# Shaping a minibinder against a DUF2187 family protein

The target is a DUF2187 family protein from Lactobacillales, or possibly one domain of it: MKIEFITQTPFGTIISLDDFAPDSKVIGAYITVDGKTLHQIKGIAVELRTEILVNKTDKLIEGQEVKFLQVA

The starting design is a helical minibinder of 74 residues: SSERRRALLRIYRIALSIRDELTDPEEMAEILGSLFDALGSEEVNVDEFRRNEDRARDQFDRQLARIGRLIAAQ

Structure prediction before any mutation:
């Protein structure tokens, strides 16, 4: 799935995805776009699982392919 | 504008999802500031909120509920 939109806030970076985030509990897990930098998921929007909050970063941009990383 | 309204809704829905885990008054103030910026309102003084940390949870919950009512009125 890809990033459709980025909303920067003082408390973190909100990414809007083109598909639903996994149904599993993702808060505390990670996303990555390059397999190197991990961005911790701090929240997921109520009622719409296409919006996630990660730690503030300037490393994410629209159109990037996102991988969700579950801790085994 | 519709862009501002969409940003408002994104921030609000995120705030609802994390509100029970918030303990840092500075993070609460930053969230409220972002919501009021998106509303185009200055009814909450974020600096005054930071100085009143012992009431931060109560003020945050009240303002978040008020913002929810403002969103519903649109």
């Amino acid at each position: 799935m890809k990033i459709e939109f980025i909303t920067q806030t003082p408390f973190g970076t909100i990414i809007s995805l083109d598909d639903f985030a996994p149904d599993s509990k993702v808060i505390g897990a990670y996303i990555t776009v390059d397999g190197k930098t991990l961005h911790q998921i701090k929240g997921i929007a109520v009622e719409l699982r296409t919006e996630i909050l990660v730690n503030k970063t300037d490393k994410l941009i629209e159109g990037q392919e996102v991988k969700f990383l579950q801790v085994a | 504008s519709s862009e501002r309204r969409r940003a408002l809704l994104r921030i609000y829905r995120i705030a609802l999802s994390i509100r029970d885990e918030l303990t840092d008054p500075e993070e609460m103030a930053e969230i409220l500031g972002s919501l009021f910026d998106a509303l185009g309102s200055e009814e909450v003084n974020v600096d005054e909120f930071r100085r009143n940390e012992d009431r931060a949870r109560d003020q945050f919950d009240r303002q978040l509920a008020r913002i929810g009512r403002l969103i519903a009125a649109q």

The site spans strands and loops of the target. It offers nonpolar surface at Pro10 and Phe11 and around Ile14, Ile44, Ala45, Ile52 and Leu53, along with acidic Glu47 and Glu51. The binder faces it with helices 1 and 2. From here on, residues belong to the binder unless marked as the target's.

All structures and outcomes described here are computed predictions, and none comes from an experiment.

## Candidate 1

Problem: What happens when helix 1 takes Ile14 to Tyr and Ile18 to Leu?

Solution: The candidate is far inferior by the score, and the start remains the working design. Ile14 sits against target Ile14, Ile44, Ala45, Ile52 and Leu53, while Ile18 only grazes the target. The variant has no reliable pose. Tyrosine may be too bulky or polar for this patch, though Leu18 could share the blame.

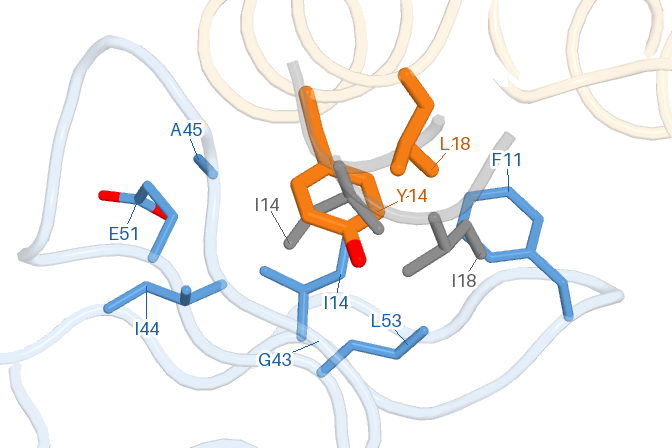
Ile14 to Tyr and Ile18 to Leu, with old side chains gray, new ones orange and target residues, including Phe11, Ile44 and Leu53, blue. These views use one predicted model apiece and draw its polar contacts as dashes; the discussion ignores those that don't recur across predictions.

## Candidate 2

Problem: How does the design respond to Arg10 to Leu with Glu27 to Ala?

Solution: Predicted affinity is lower, so neither is kept. Arg10 in helix 1 hydrogen-bonds to target Ser16 and forms a salt bridge with target Glu51, while Glu27 in helix 2 pairs with target Lys42. Nonpolar side chains cannot make these bonds, which may explain why the variant's placement is uncertain.

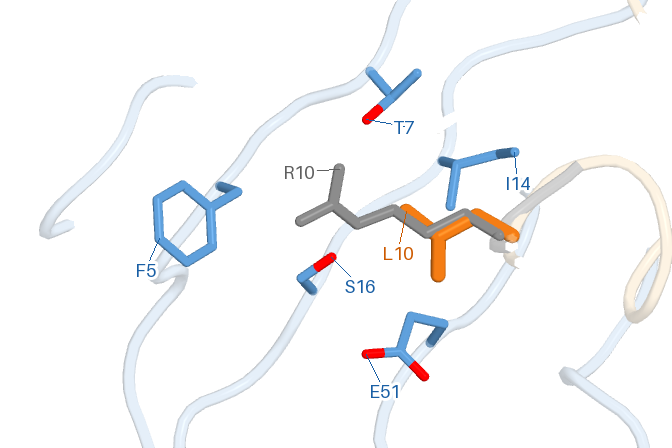
Arg10 to Leu, with target Ser16 and Glu51.

## Candidate 3

Problem: What comes of Arg6 to Glu and Ile14 to Met, both in helix 1?

Solution: The modelled interaction gets stronger, and this becomes the working design. Met14 keeps isoleucine's partners and adds target Gly43 and Glu51, suggesting that a long, flexible chain fits the patch well. Position 6 makes no lasting contact either way, but its charge reversal may contribute.

Nearby, Arg13 trades its contacts with target Ala45 and Val46 for packing against target Leu48 and a salt bridge with target Glu51. Arg10 loses its hydrogen bond to target Ser16.

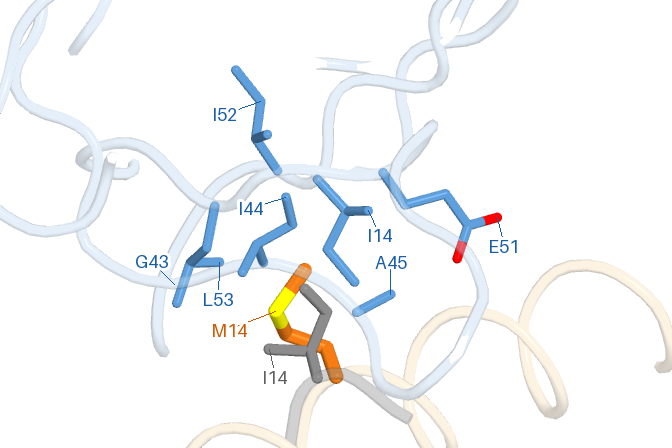
Ile14 to Met, with target Gly43, Ile44, Glu51 and Leu53.

## Candidate 4

Problem: What do Leu16 to Arg in helix 1 and Ile31 to Val in helix 2 do?

Solution: The pair is predicted to be helpful and is carried forward. Leu16 rests against target Val46, whereas Arg16 forms a salt bridge with target Glu47 in the same loop. Val31 meets target Phe11 as isoleucine does. The new charge pair is a plausible cause, although neither substitution is tested alone.

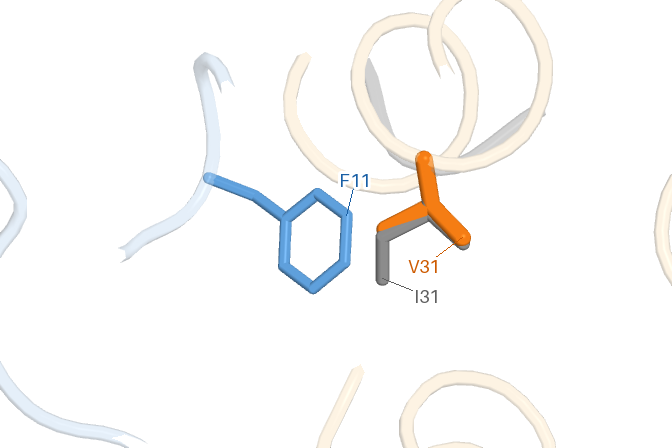
Ile31 to Val, with target Phe11.

## Candidate 5

Problem: How do Arg10 to Trp and Ser34 to Val fare?

Solution: Predicted affinity is much lower, and both are dropped. In the working design, Arg10 lies against target Phe5 and hydrogen-bonds to target Thr7, while Ser34 in helix 2 contacts target Phe11. No dependable pose emerges for the variant. A rigid indole may be a poor substitute for flexible arginine, or valine may crowd the target loop.

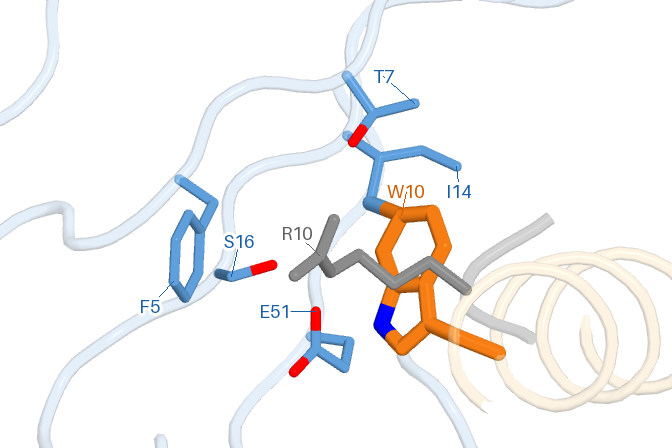
Arg10 to Trp, with target Phe5, Thr7 and Glu51.

## Candidate 6

Problem: What if helix 2 takes Gly33 to Val and Ser34 to Gly?

Solution: This candidate is superior by the score and replaces the working design. Position 33, previously without a steady partner, now brushes target Pro10. Position 34 gives up packing against target Phe11 for a light touch on that proline, and Ser17 gains contact with target Val46. Moving the side-chain bulk one position may let the helix settle better against the loop.

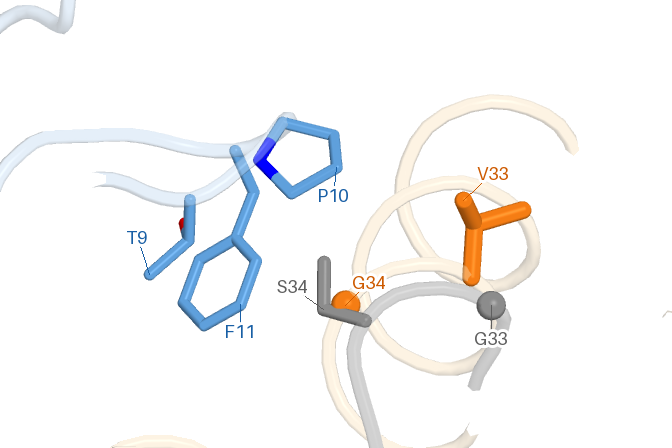
Gly33 to Val and Ser34 to Gly, with target Thr9, Pro10 and Phe11.

## Candidate 7

Problem: What is the effect of Leu32 to Ala in helix 2 and Ala56 to Leu in helix 4?

Solution: The modelled interaction gets much weaker, so the working design stands. Neither position holds a contact with the target before or after, yet Ile11 loses its packing against target Thr7. The contacts explain little here; altered packing within the binder is one possibility.

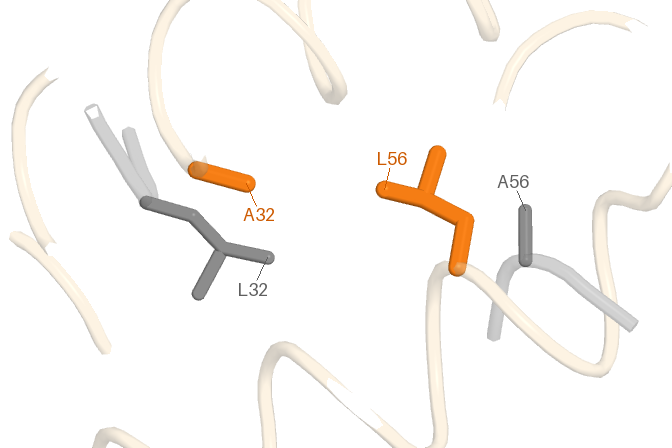
Leu32 to Ala and Ala56 to Leu, with the old binder laid onto the new pose and no target residue close enough to draw.

## Candidate 8

Problem: Where do Arg13 to Met and Met14 to Leu lead?

Solution: They are predicted to be very harmful and are discarded. Arg13 contacts target Glu47 and Leu48 and pairs with target Glu51, while Met14 covers the nonpolar patch. The variant cannot be placed with confidence. Methionine at 13 lacks the charge for a salt bridge, and leucine at 14 may lack the reach that the patch favors.

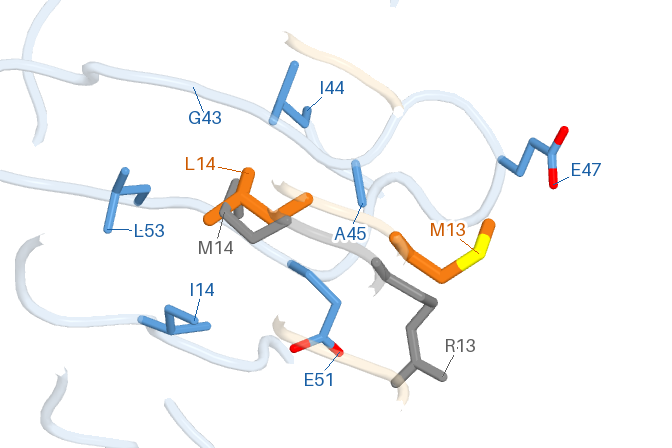
Arg13 to Met and Met14 to Leu, with target Ile44, Glu47, Glu51 and Leu53.

## Candidate 9

Problem: How does Arg10 to Ser with Val33 to Ile compare?

Solution: It is inferior by the score and is set aside. Ser10 hydrogen-bonds to target Glu51 in place of arginine's contacts with target Phe5 and Thr7. Ile33 skims target Pro10 just as valine does. Serine is probably too short to stand in for arginine, though an effect of Ile33 cannot be excluded.

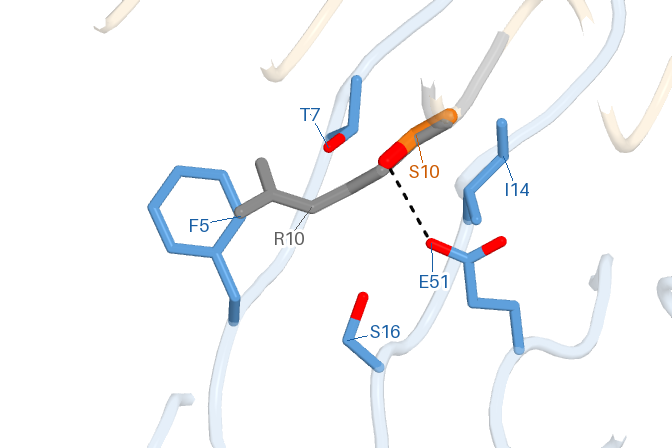
Arg10 to Ser, with target Phe5, Thr7 and Glu51.

## Candidate 10

Problem: What follows from Glu30 to Asp in helix 2 and Arg50 to Leu in helix 3?

Solution: Predicted affinity is higher, and both join the working design. Glu30 only grazes target Pro10 and Phe11, whereas Asp30 nestles against both. The charge is unchanged, so the shorter side chain may simply fit the loop better. Position 50 has no steady target partner in either form, but could act indirectly.

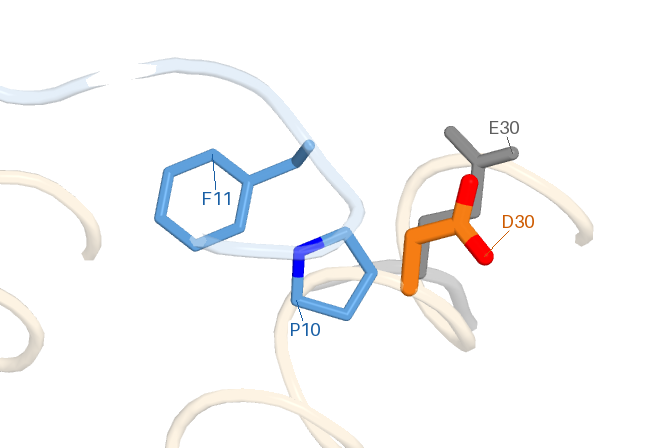
Glu30 to Asp, with target Pro10 and Phe11.

## Candidate 11

Problem: What about Glu21 to Asn in helix 1 with Arg69 to Glu in helix 4?

Solution: By the score, this is far inferior, and it is not kept. Asn21 gains a faint touch on target Val46, while position 69 stays out of steady contact. Elsewhere, packing is lost between Arg10 and target Glu51, Ile11 and target Thr7, and Asp30 and target Pro10. The substitutions may shift how the binder sits.

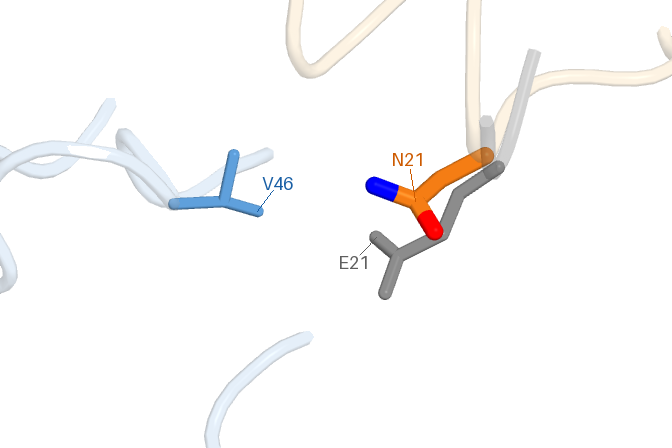
Glu21 to Asn near target Val46, with the old binder laid onto the new pose.

## Candidate 12

Problem: What happens when Glu21 to Asn comes with Asp30 to Glu?

Solution: Predicted affinity is much lower, leaving the working design unchanged. Asn21 again brushes target Val46, and Glu30 loses aspartate's hold on target Pro10 and Phe11. Leu35 and Ala38 pick up contacts with that loop, but Arg10, Ile11 and Val33 each lose packing. This fits a preference for aspartate at 30, although Asn21 confounds the comparison.

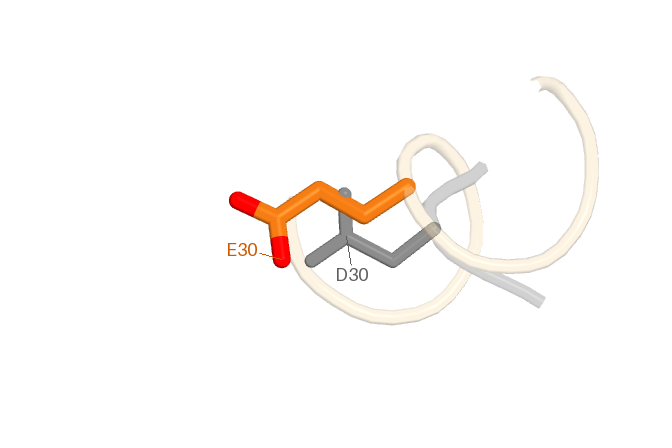
Asp30 to Glu, with the old binder laid onto the new pose and no target residue near enough to show.

## Candidate 13

Problem: How does Glu21 to Asn fare alongside Ala38 to Phe in helix 2?

Solution: The modelled interaction gets weaker, and the pair is dropped. Asn21 lightly touches target Val46. Unlike alanine, Phe38 reaches target Pro10, and Leu35 and Asp37 also engage that loop, but Asp30 and Val33 lose their packing there. Contact seems to move along helix 2 without making up for what is lost.

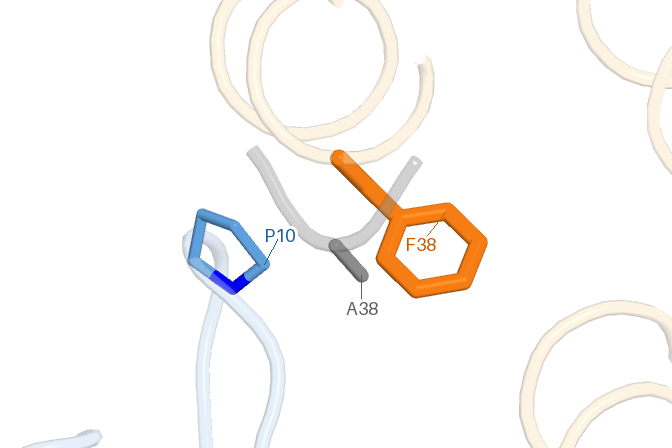
Ala38 to Phe near target Pro10, with the old binder laid onto the new pose.

## Candidate 14

Problem: What results from Glu21 to Asn plus Leu22 to Asn in the adjoining loop?

Solution: The combination is predicted to be very harmful and is rejected. Asn21 skims target Val46, and position 22 has no lasting target contact either way. Arg10 gains target Ile14, but Asp30 and Val33 lose their packing on the target's Pro10 loop. Every candidate with Asn21 falls behind, which casts suspicion on it without isolating it.

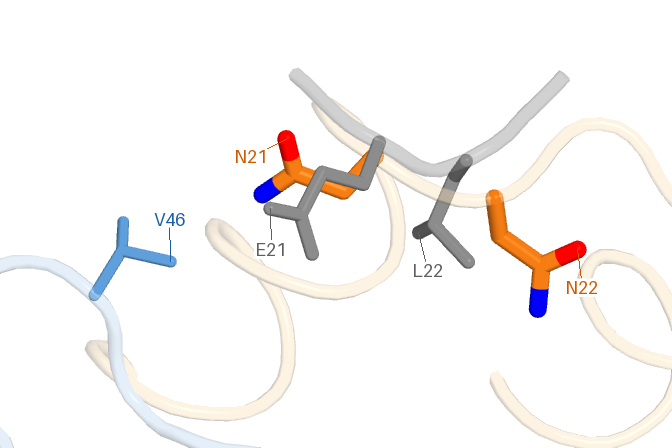
Glu21 to Asn and Leu22 to Asn, with target Val46 and the old binder laid onto the new pose.

## Candidate 15

Problem: What do Gly34 to Ser and, in a loop, Glu43 to Pro bring?

Solution: Predicted affinity is lower, so neither is adopted. Ser34 packs against target Phe11 where glycine only brushes target Pro10, but Val33 loses its packing on that proline. Position 43 has no steady target contact before or after. A side chain at 34 may displace its neighbor, or Pro43 may strain the binder's loop.

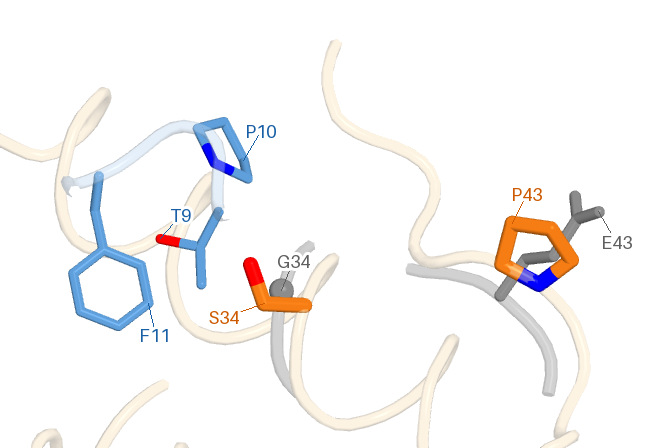
Gly34 to Ser and Glu43 to Pro, with target Thr9, Pro10 and Phe11.

## Candidate 16

Problem: How does the design take Met14 to Gln and Ile18 to Ala?

Solution: The result is far inferior by the score and is discarded. Met14 covers the patch around target Ile44, and Ile18 now leans on target Phe11. The variant has no trustworthy pose. Glutamine resembles methionine in length, but its polar amide probably suits the patch poorly, and alanine offers less surface to the aromatic ring.

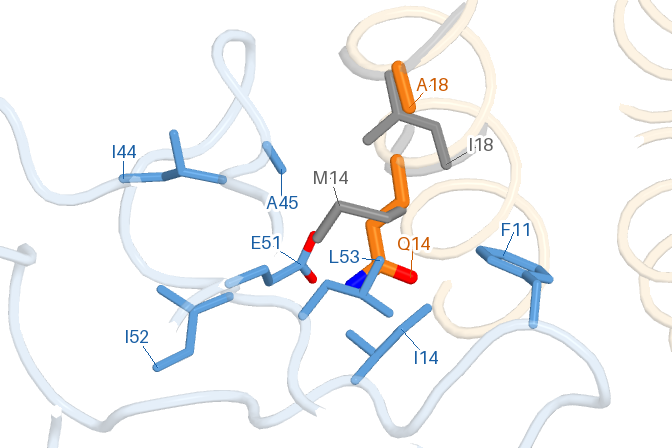
Met14 to Gln and Ile18 to Ala near target Phe11, Ile44 and Leu53, with the variant laid onto the earlier design's pose.

## Candidate 17

Problem: What is the outcome of Met14 to Leu with Asp30 to Glu?

Solution: The modelled interaction gets much weaker, and the working design stays. Met14 engages the nonpolar patch and Asp30 meets target Pro10 and Phe11, but the variant's placement is too uncertain to assign new contacts. Both substitutions preserve chemical class, which suggests that length and shape matter at one or both positions.

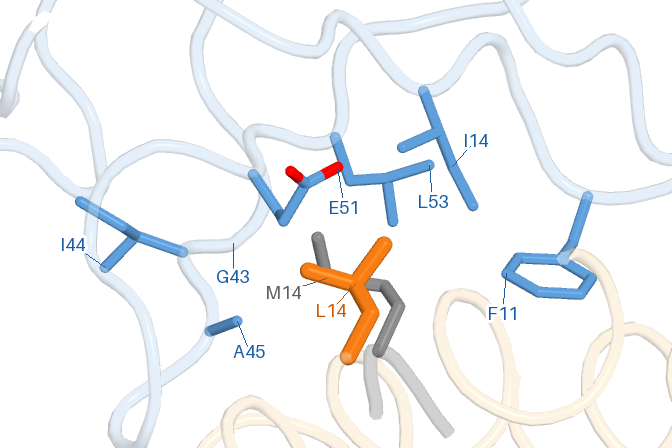
Met14 to Leu, with target Ile14, Ile44, Ala45 and Leu53.

## The resulting design

The best design overall is candidate 10: SSERREALLRIYRMARSIRDELTDPEEMADVLVGLFDALGSEEVNVDEFLRNEDRARDQFDRQLARIGRLIAAQ

It carries Arg6 to Glu, Ile14 to Met, Leu16 to Arg, Glu30 to Asp, Ile31 to Val, Gly33 to Val, Ser34 to Gly and Arg50 to Leu. It is far superior to the start by the score, and its interface is predicted with confidence.

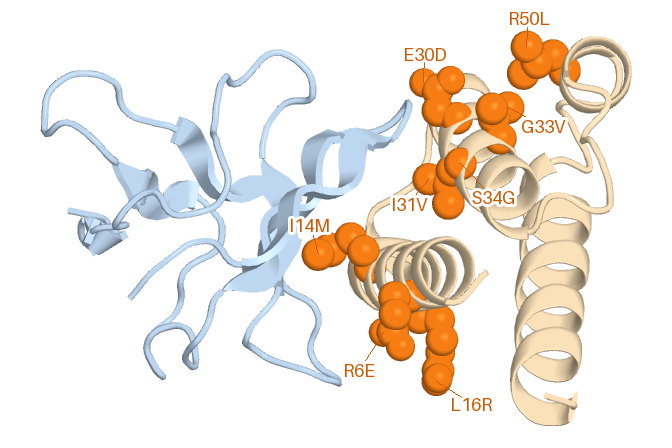
The whole final complex, with the target pale blue, the binder pale orange and side chains that differ from the start as orange spheres.

## What does this target want from a binder?

Substitutions come in pairs throughout, so single-position preferences are inferences. On helix 1, the predictions favor flexible, nonpolar Met14 on the patch around target Ile44 and Leu53, flanked by arginines. Arg10 reaches target Phe5, Thr7 and Glu51, Arg13 pairs with target Glu51, and Arg16 pairs with target Glu47. Small, polar Ser17 bonds to the backbone of target Val46.

At the target's Pro10 and Phe11, they favor nonpolar Ile11, Ile18, Val31 and Val33, together with short Asp30 and Gly34.

The predictions argue against Tyr, Leu or Gln at 14, replacing Arg10 or Arg13, lengthening Asp30, and Asn at 21. They also counsel care at positions such as 32 and 56, where substitutions can lower predicted affinity without any steady contact with the target.